The target is a transketolase C-terminal domain-containing protein from the Terrabacteria group.

Target sequence: MAQEGSRGVVVAVGPMLERTLEAVAGLDLTVLYATTVVPFDGETLRTAVANAAPNVVVVEPYYEGALVPEVVHALRDVPTRIEAIGVPRRVLERYGSPAEHDAALGLSVAGIRARVVGFLG

Starting minibinder: MKKYYWVLIGFPDFPNFPRAEAFDSLESAKDYVLDNELTFAAITVGDEVVLFYYDDDEGKLIEEDFKSQEEYEKYLEENGLAIIKVFFDN

Backbone model:
């Protein structure tokens, strides 16, 4: 557990840890680190949510939402709001554009922080 | 044991559901889909799925019910929708 807070839980996946910690610095959020997503450590997540609040953000290095079914399964009897931050849908829609700019904007420290702040809202 | 109806929110051309939220009844879960004008969403409880997707050809939101993950995935494939897993208890 890399940071402790009371407003919710952020799960940072793999290479996203340092960027996530910087993005949510000063926010009242617990940060969990997941080195891998298989097997997913649902019990650690359940404990963290119980000690904070049922708002979960997943920051992942692949198409956003890949981990959401595992999070829902782990929290199936704990009503929770969940948002995934990762490679966005709009990258799939771009043809022959500088799509690398859009992908970078979604996964920068500032981009992650903005989405987390908006989610907590 | 409490049951919650999970609304998984996505898009028909994207392989994942990037957002989810839980409701204590099927009615409130369906109201959320309609009130927020979602164009692709799955409501899940146990092994059951209610899929909402907007059909451009018919110009309306389609609602389909499934009693298993297998039925759900087959429907997505047959209708050219991205195959998106929903996982609940074994």
């Amino acid at each position: 557990m890399a940071q402790e807070g009371s407003r919710g839980v952020v799960v940072a996946v793999g290479p996203m840890l340092e960027r996530t910690l910087e993005a949510v610095a000063g926010l009242d959020l617990t940060v969990l680190y997941a080195t891998t997503v298989v097997p997913f450590d649902g019990e650690t997540l359940r404990t963290a949510v119980a000690n904070a609040a049922p708002n979960v953000v997943v920051v992942e290095p692949y198409y956003e939402g890949a981990l959401v079914p595992e999070v829902v399964h782990a929290l199936r009897d704990v009503p929770t709001r969940i948002e995934a931050i990762g490679v966005p849908r709009r990258v799939l829609e771009r043809y022959g554009s500088p799509a690398e700019h859009d992908a970078a904007l979604g996964l920068s420290v500032a981009g992650i922080r903005a989405r987390v702040v908006g989610f907590l809202g | 044991m409490k049951k919650y109806y999970w609304v998984l929110i996505g898009f028909p051309d994207f392989p994942n559901f990037p957002r989810a939220e839980a409701f204590d009844s099927l009615e409130s879960a369906k109201d959320y889909v309609l009130d927020n004008e979602l164009t692709f969403a799955a409501i899940t409880v146990g092994d059951e799925v209610v899929l909402f997707y907007y059909d451009d050809d018919e110009g309306k939101l389609i609602e389909e019910d499934f009693k298993s993950q297998e039925e759900y995935e087959k429907y997505l494939e047959e209708n050219g929708l991205a195959i998106i897993k929903v996982f609940f208890d074994n």

Nothing here is measured in a lab: every structure and every outcome is a computer prediction.

## Variant 1: P18S

Here's what P18S does to this binder: it raises predicted affinity. The binder's Pro18 sits in its second strand, resting against target Glu64 and making a backbone hydrogen bond with target Ala84. Serine keeps both interactions, so the contacts don't explain the gain. Proline restricts the backbone, and perhaps serine lets the strand settle more comfortably. This variant becomes the parent, the design we build on.

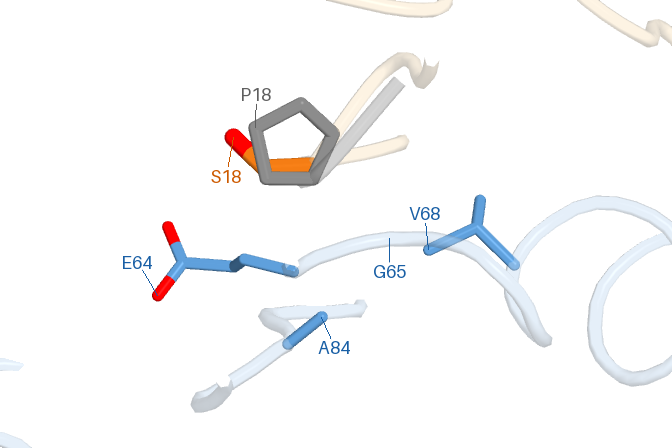
P18S near target Glu64, Gly65, Val68 and Ala84, with the old side chain in gray, the new one in orange and target residues in blue. In every panel, a dashed line is a polar contact in that particular model; some don't hold up in repeat predictions, and the text doesn't count them.

## Variant 2: W6L/D13G/F14Y

Carrying W6L/D13G/F14Y, the binder is predicted to bind far worse than the parent. Look first at binder Trp6, in the first strand. It lies against target Val72, Leu75, Arg76, Thr80 and Ile82, and hydrogen-bonds to the Arg76 backbone. Leucine, smaller and with no ring NH, reaches only Val72.

In a binder loop, Gly13 gives up aspartate's salt bridge to target Arg89. Tyr14 still meets Arg89, but loses phenylalanine's contacts with target Tyr63, Glu64 and Pro88. Any of these losses could contribute, and we keep the parent.

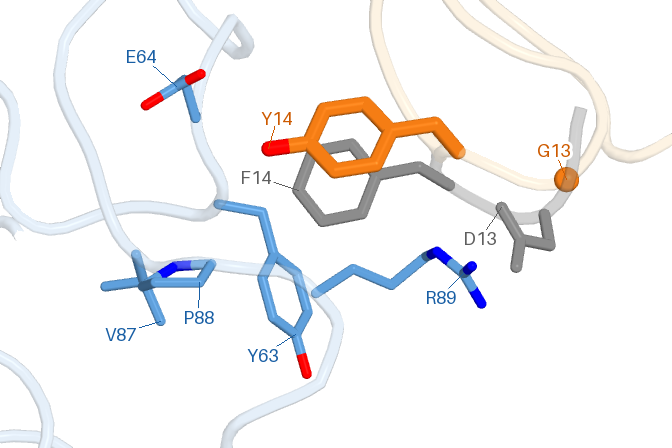
F14Y and D13G near target Tyr63, Glu64, Pro88 and Arg89.

## Variant 3: P15E

For P15E, the predicted binding outlook is negative. In the binder's second strand, Pro15 leans on target Tyr63, whereas glutamate forms a salt bridge with target Arg89. That sounds attractive, but watch the neighbors. Binder Phe14 comes away from target Glu64 and Pro88, and binder Asn16 loses its hydrogen bond to the Tyr63 backbone. In this parent, the new charge pair apparently doesn't cover those costs, and the mutation is set aside.

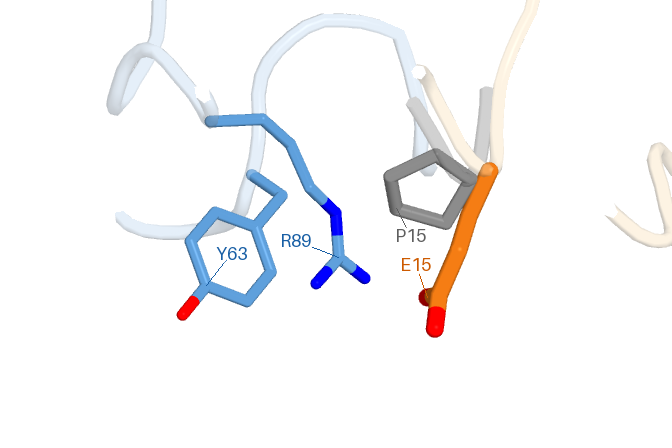
P15E beside target Tyr63 and Arg89.

## Variant 4: Y4E

Here's what Y4E does: it sharply lowers predicted affinity. Tyr4, in a loop near the binder's N-terminus, rests on target Asp77 and Pro79. With glutamate there, the binder has no reliable modelled position on the target. We can infer why: an aromatic ring is a good partner for proline, and its replacement would put a negative charge near an aspartate. Tyr4 stays.

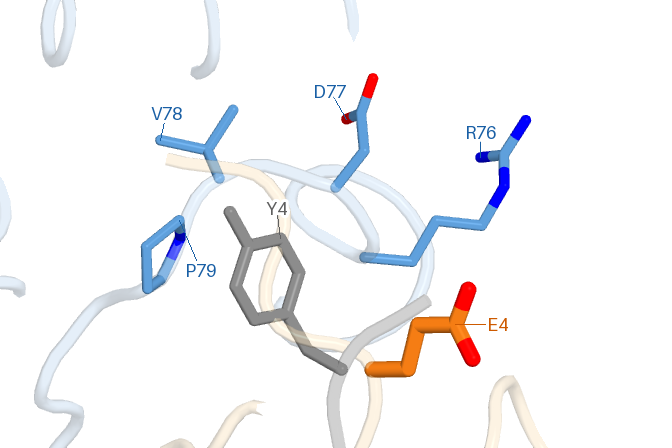
Y4E laid onto the parent's pose, near target Arg76, Asp77, Val78 and Pro79.

## Variant 5: M1N/F14N/S18I

With M1N/F14N/S18I, the binder is expected to bind worse than the parent. At the binder's tip, Asn1 loses methionine's contact with target Asp77. Small, polar Asn14 only grazes target Glu64, where phenylalanine also covered Tyr63, Pro88 and Arg89. Ile18 preserves serine's contacts.

Elsewhere, binder Arg19 gains a salt bridge to target Glu83 and binder Ala22 a backbone hydrogen bond to target Thr80, while binder Asn16 lets go of Tyr63. The lost packing may outweigh the new bonds, though we can't separate the mutations. The parent stands.

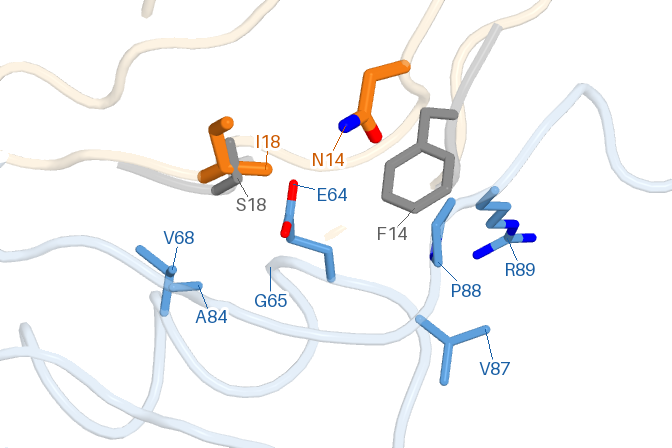
S18I and F14N near target Glu64, Ala84, Pro88 and Arg89.

## Variant 6: M1Y/A20L/K85N

The computed outlook for M1Y/A20L/K85N is strongly negative. No dependable pose emerges, so we have only the old contacts to reason from. Binder Met1 touches target Asp77, and binder Lys85, in a loop, touches target Pro69. Binder Ala20 pairs its backbone with target Ile82, strand to strand, and also packs against it. Leucine might be too bulky for that close approach, but the other mutations could matter too. We keep none of them.

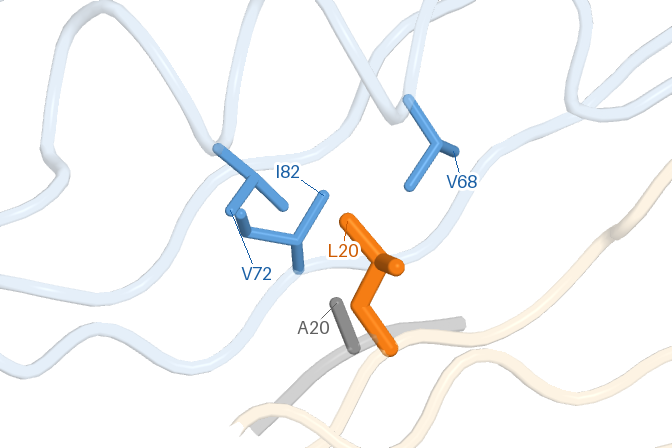
A20L laid onto the parent's pose, near target Val68, Val72 and Ile82.

## Variant 7: Y4W/F14V/E21D

Here's what Y4W/F14V/E21D does to predicted affinity: it lowers it. Binder Trp4 keeps tyrosine's contacts with target Asp77 and Pro79, consistent with an aromatic ring suiting that spot. Binder Asp21, in the second strand, still meets target Arg81 as glutamate does.

The obvious difference is binder Val14, which merely brushes target Glu64 and leaves the rest of phenylalanine's patch. Binder Met1 also slips off Asp77, although Trp6 gains target Pro79. The smaller residue at 14 is a plausible cause, but it isn't isolated. The parent is unchanged.

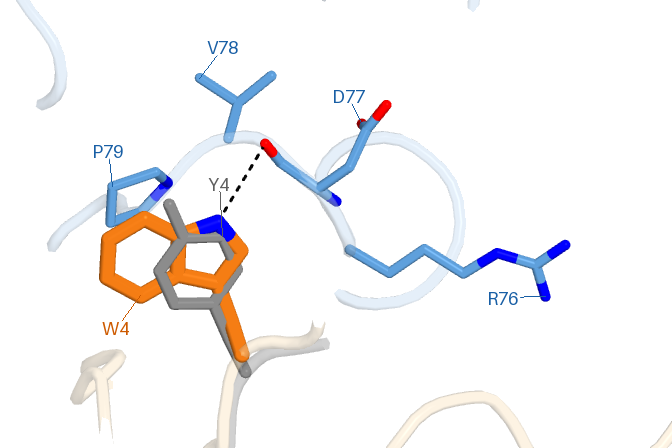
Y4W beside target Arg76, Asp77, Val78 and Pro79.

## Variant 8: L8I/R19K/E21D

Carrying L8I/R19K/E21D, the binder is modelled as binding worse than the parent. These are all conservative swaps in the binder's strands. Ile8 loses leucine's faint contact with target Val68 and Val72. Lys19 still lies against target Glu83, and Asp21 against target Arg81. The contacts explain little here, though keeping the charges evidently doesn't guarantee the same result. We stay with the parent.

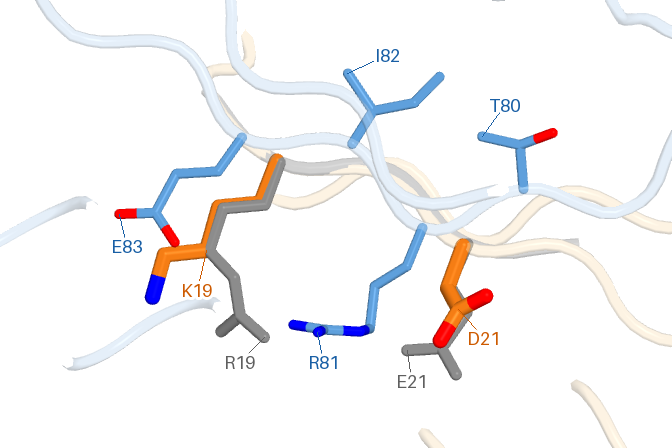
R19K and E21D alongside target Thr80, Arg81, Ile82 and Glu83.

## Variant 9: F11E

For F11E, the binding outlook is likely neutral. Phe11, in the binder's first strand, touches target Arg89 in the starting design but has no stable target contact in this parent. Neither does glutamate. That probably explains why such a drastic change in chemistry matters so little, and we leave the parent as it is.

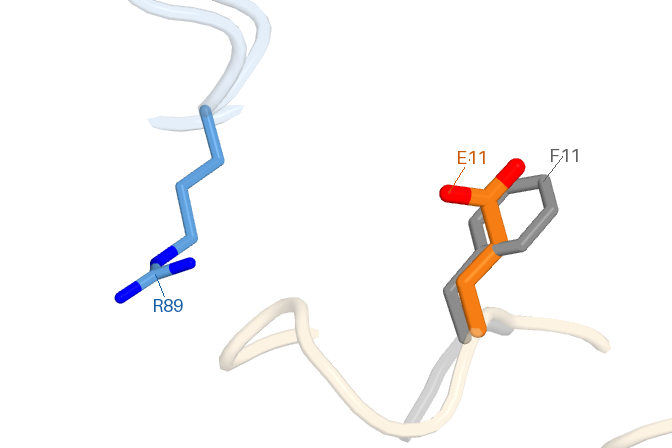
F11E with target Arg89.

## Variant 10: F87K

Here's what F87K does: it greatly reduces predicted affinity. Phe87, in the binder's C-terminal loop, sits against Pro69 and His73 on a target helix. Lysine makes no lasting contact with the target, and a new backbone hydrogen bond from binder Ala22 to target Thr80 doesn't compensate. A flexible, charged chain seems a poor substitute for a flat ring against these cyclic side chains. Phe87 stays.

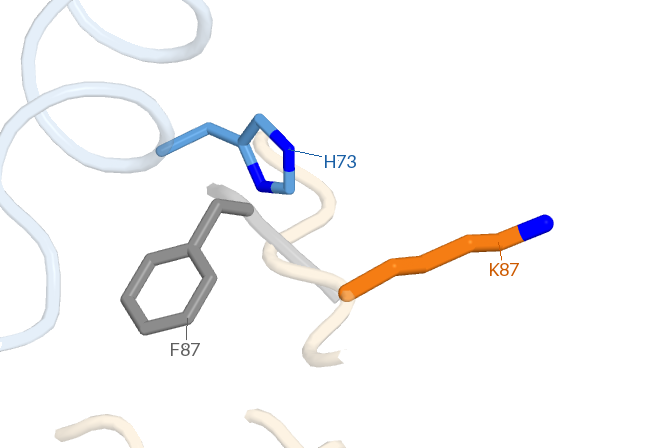
F87K near target His73, with the parent laid onto the variant's pose.

## Variant 11: P12K/V45Q/K85S

With P12K/V45Q/K85S, the binder is predicted to bind better than the parent. All are in binder loops. Positions 12 and 45 have no persistent target contact before or after, and Ser85 only skims target Pro69, where lysine packs against it. So the contacts don't account for the improvement, which might come from the binder's own conformation. All three mutations go into the new parent.

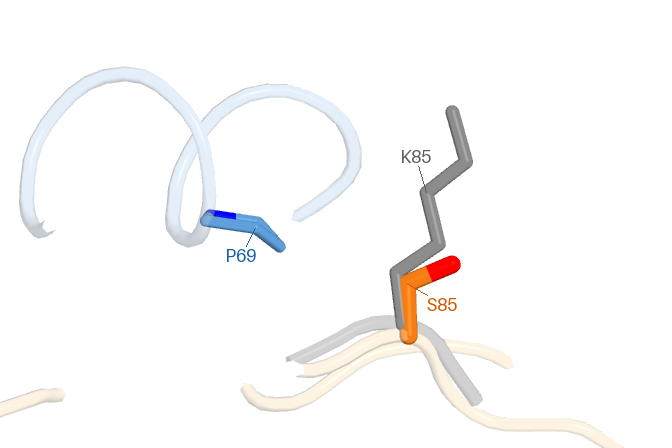
K85S beside target Pro69.

## Variant 12: Y4V/W6D/S85L

The predicted outlook for Y4V/W6D/S85L is very poor, with no convincing bound pose. The binder loses both the Tyr4 ring over target Asp77 and Pro79 and the Trp6 ring over the patch around target Val72, Leu75 and Ile82. Aspartate at 6 would offer a charge to a largely hydrophobic surface. Leu85 replaces a serine that hardly reaches target Pro69. The missing aromatics are the likeliest explanation, and we keep the parent.

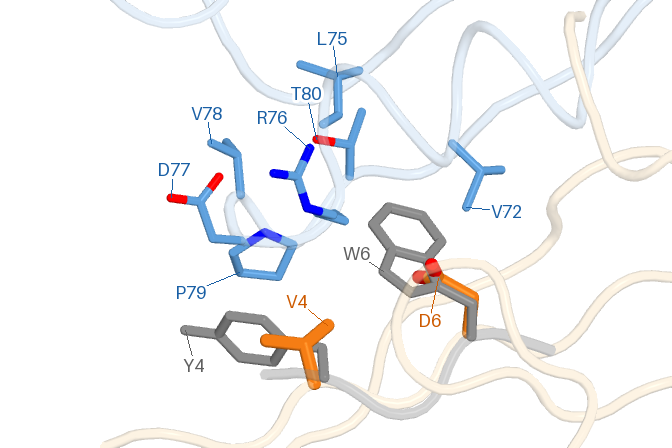
W6D and Y4V laid onto the parent's pose, near target Val72, Leu75, Arg76, Asp77 and Pro79.

## Variant 13: F11E/P15E/A82P

Here's what F11E/P15E/A82P does: it increases predicted affinity. Binder positions 11 and 82 make no regular target contact in either form. Binder Pro15, here touching target Tyr63 and Arg89, gives way to a glutamate that salt-bridges Arg89. Binder Phe14 loses target Glu64, Pro88 and Arg89, but there are gains elsewhere: binder Trp6, Leu8 and Phe88 pick up target Pro79, Val72 and His73, respectively.

Remember that in an earlier parent, P15E alone makes the same salt bridge and is unfavorable, while F11E alone is neutral. The gain may depend on Pro82, the changed background or the combination. This variant becomes the parent.

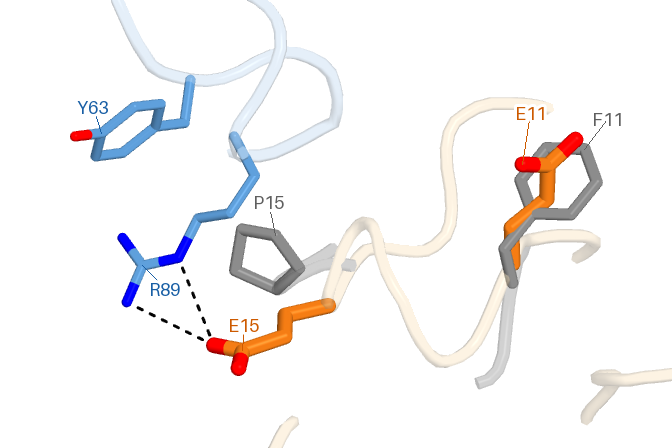
P15E and F11E near target Tyr63 and Arg89.

## Variant 14: K2N/W6R/N90Q

Carrying K2N/W6R/N90Q, the binder is expected to bind much worse than the parent. Binder positions 2 and 90 make at most glancing contacts around target Arg76 and Asp77. Binder Arg6 hydrogen-bonds to the backbones of target Leu75, Val78 and Thr80, but tryptophan's broad packing is gone.

Binder Met1, Phe88 and Asp89 also lose contacts, while binder Glu21 gains a salt bridge to target Arg81. Polar bonds appear unable to replace the ring's coverage, though the mutation isn't tested alone. The parent stands.

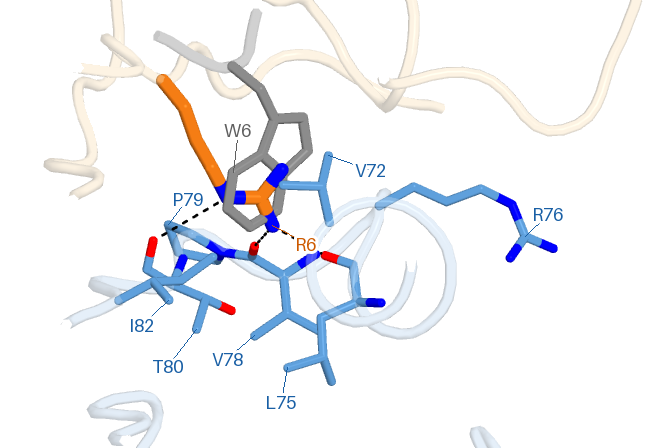
W6R among target Val72, Leu75, Arg76, Val78, Thr80 and Ile82.

## Variant 15: E15D/A20L/A22H

For E15D/A20L/A22H, the computed binding outlook is strongly unfavorable, and the pose is uncertain. All lie in the binder's second strand. Asp15 shortens the side chain that reaches target Arg89, while Leu20 and His22 add bulk where alanines fit against target Ile82 and Pro79. Both variants containing A20L lack a reliable pose, which suggests crowding without proving it. We keep the parent.

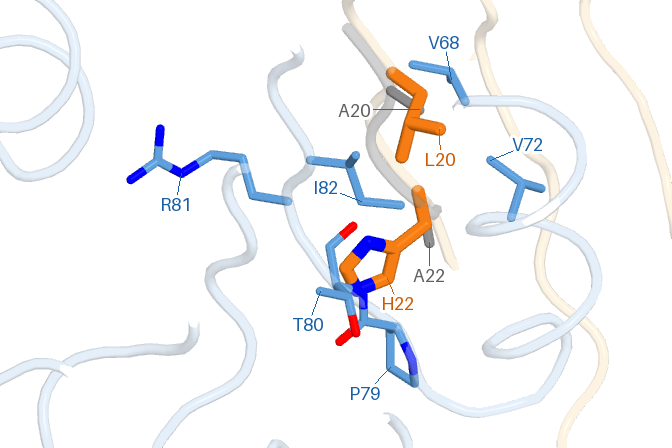
A20L and A22H laid onto the parent's pose, near target Val72, Pro79, Arg81 and Ile82.

## Variant 16: E21A

Here's what E21A does to this binder: predicted affinity falls steeply. Binder Glu21 lies along target Arg81, whereas alanine scarcely reaches Thr80 and Arg81. Binder Trp6 also loses target Leu75 and Pro79, and binder Leu8 loses Val72, although Phe88 gains target Pro69. A long acidic side chain beside the arginine may help seat the whole interface. Glu21 stays.

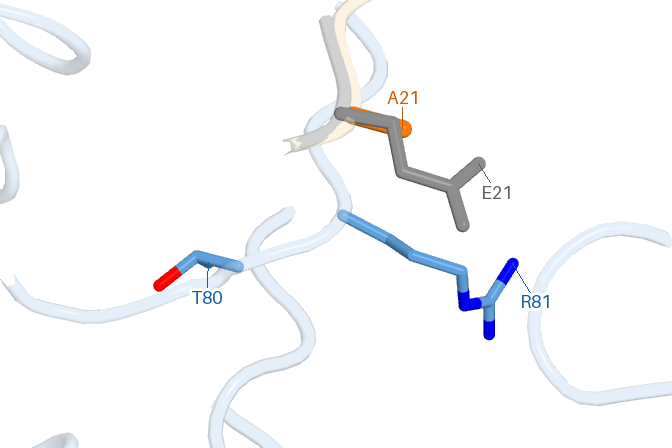
E21A beside target Thr80 and Arg81.

## The resulting design

The best design overall is variant 13, carrying F11E/P12K/P15E/P18S/V45Q/A82P/K85S. It has a confidently modelled interface and is predicted to bind far better than the starting binder.

Final sequence: MKKYYWVLIGEKDFENFSRAEAFDSLESAKDYVLDNELTFAAITQGDEVVLFYYDDDEGKLIEEDFKSQEEYEKYLEENGLPIISVFFDN

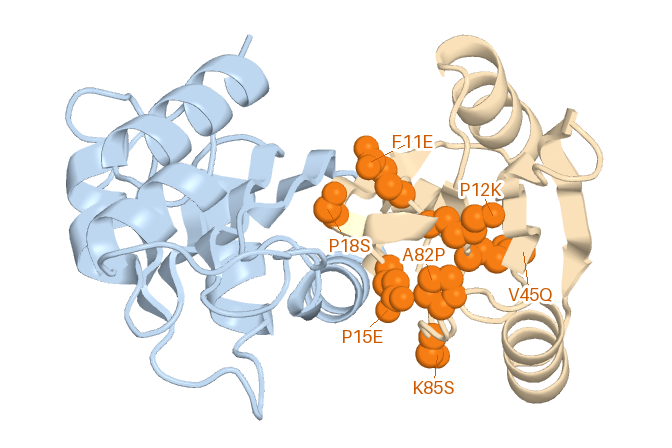
The final complex, with the target pale blue, the binder pale orange and side chains that differ from the start as orange spheres.

So what does this target want? The predictions favor a binder strand paired with target Ile82 and Ala84, with serine rather than proline at binder position 18, small residues at 20 and 22, and glutamate at 21 facing target Arg81. Alongside it, they favor tryptophan at binder position 6 over the target's Val72, Leu75 and Ile82 patch, and an aromatic at 4 against target Pro79.

Phenylalanine at binder position 87 is also favored over lysine, although Phe88 is the one contacting target His73 in the final model. Phe14 looks worth keeping, though the evidence comes only from combined mutations, and Glu15 opposite target Arg89 is favored only in context. The predictions argue against trading these aromatic contacts for charges, shortening Glu21, or adding bulk where the strands meet.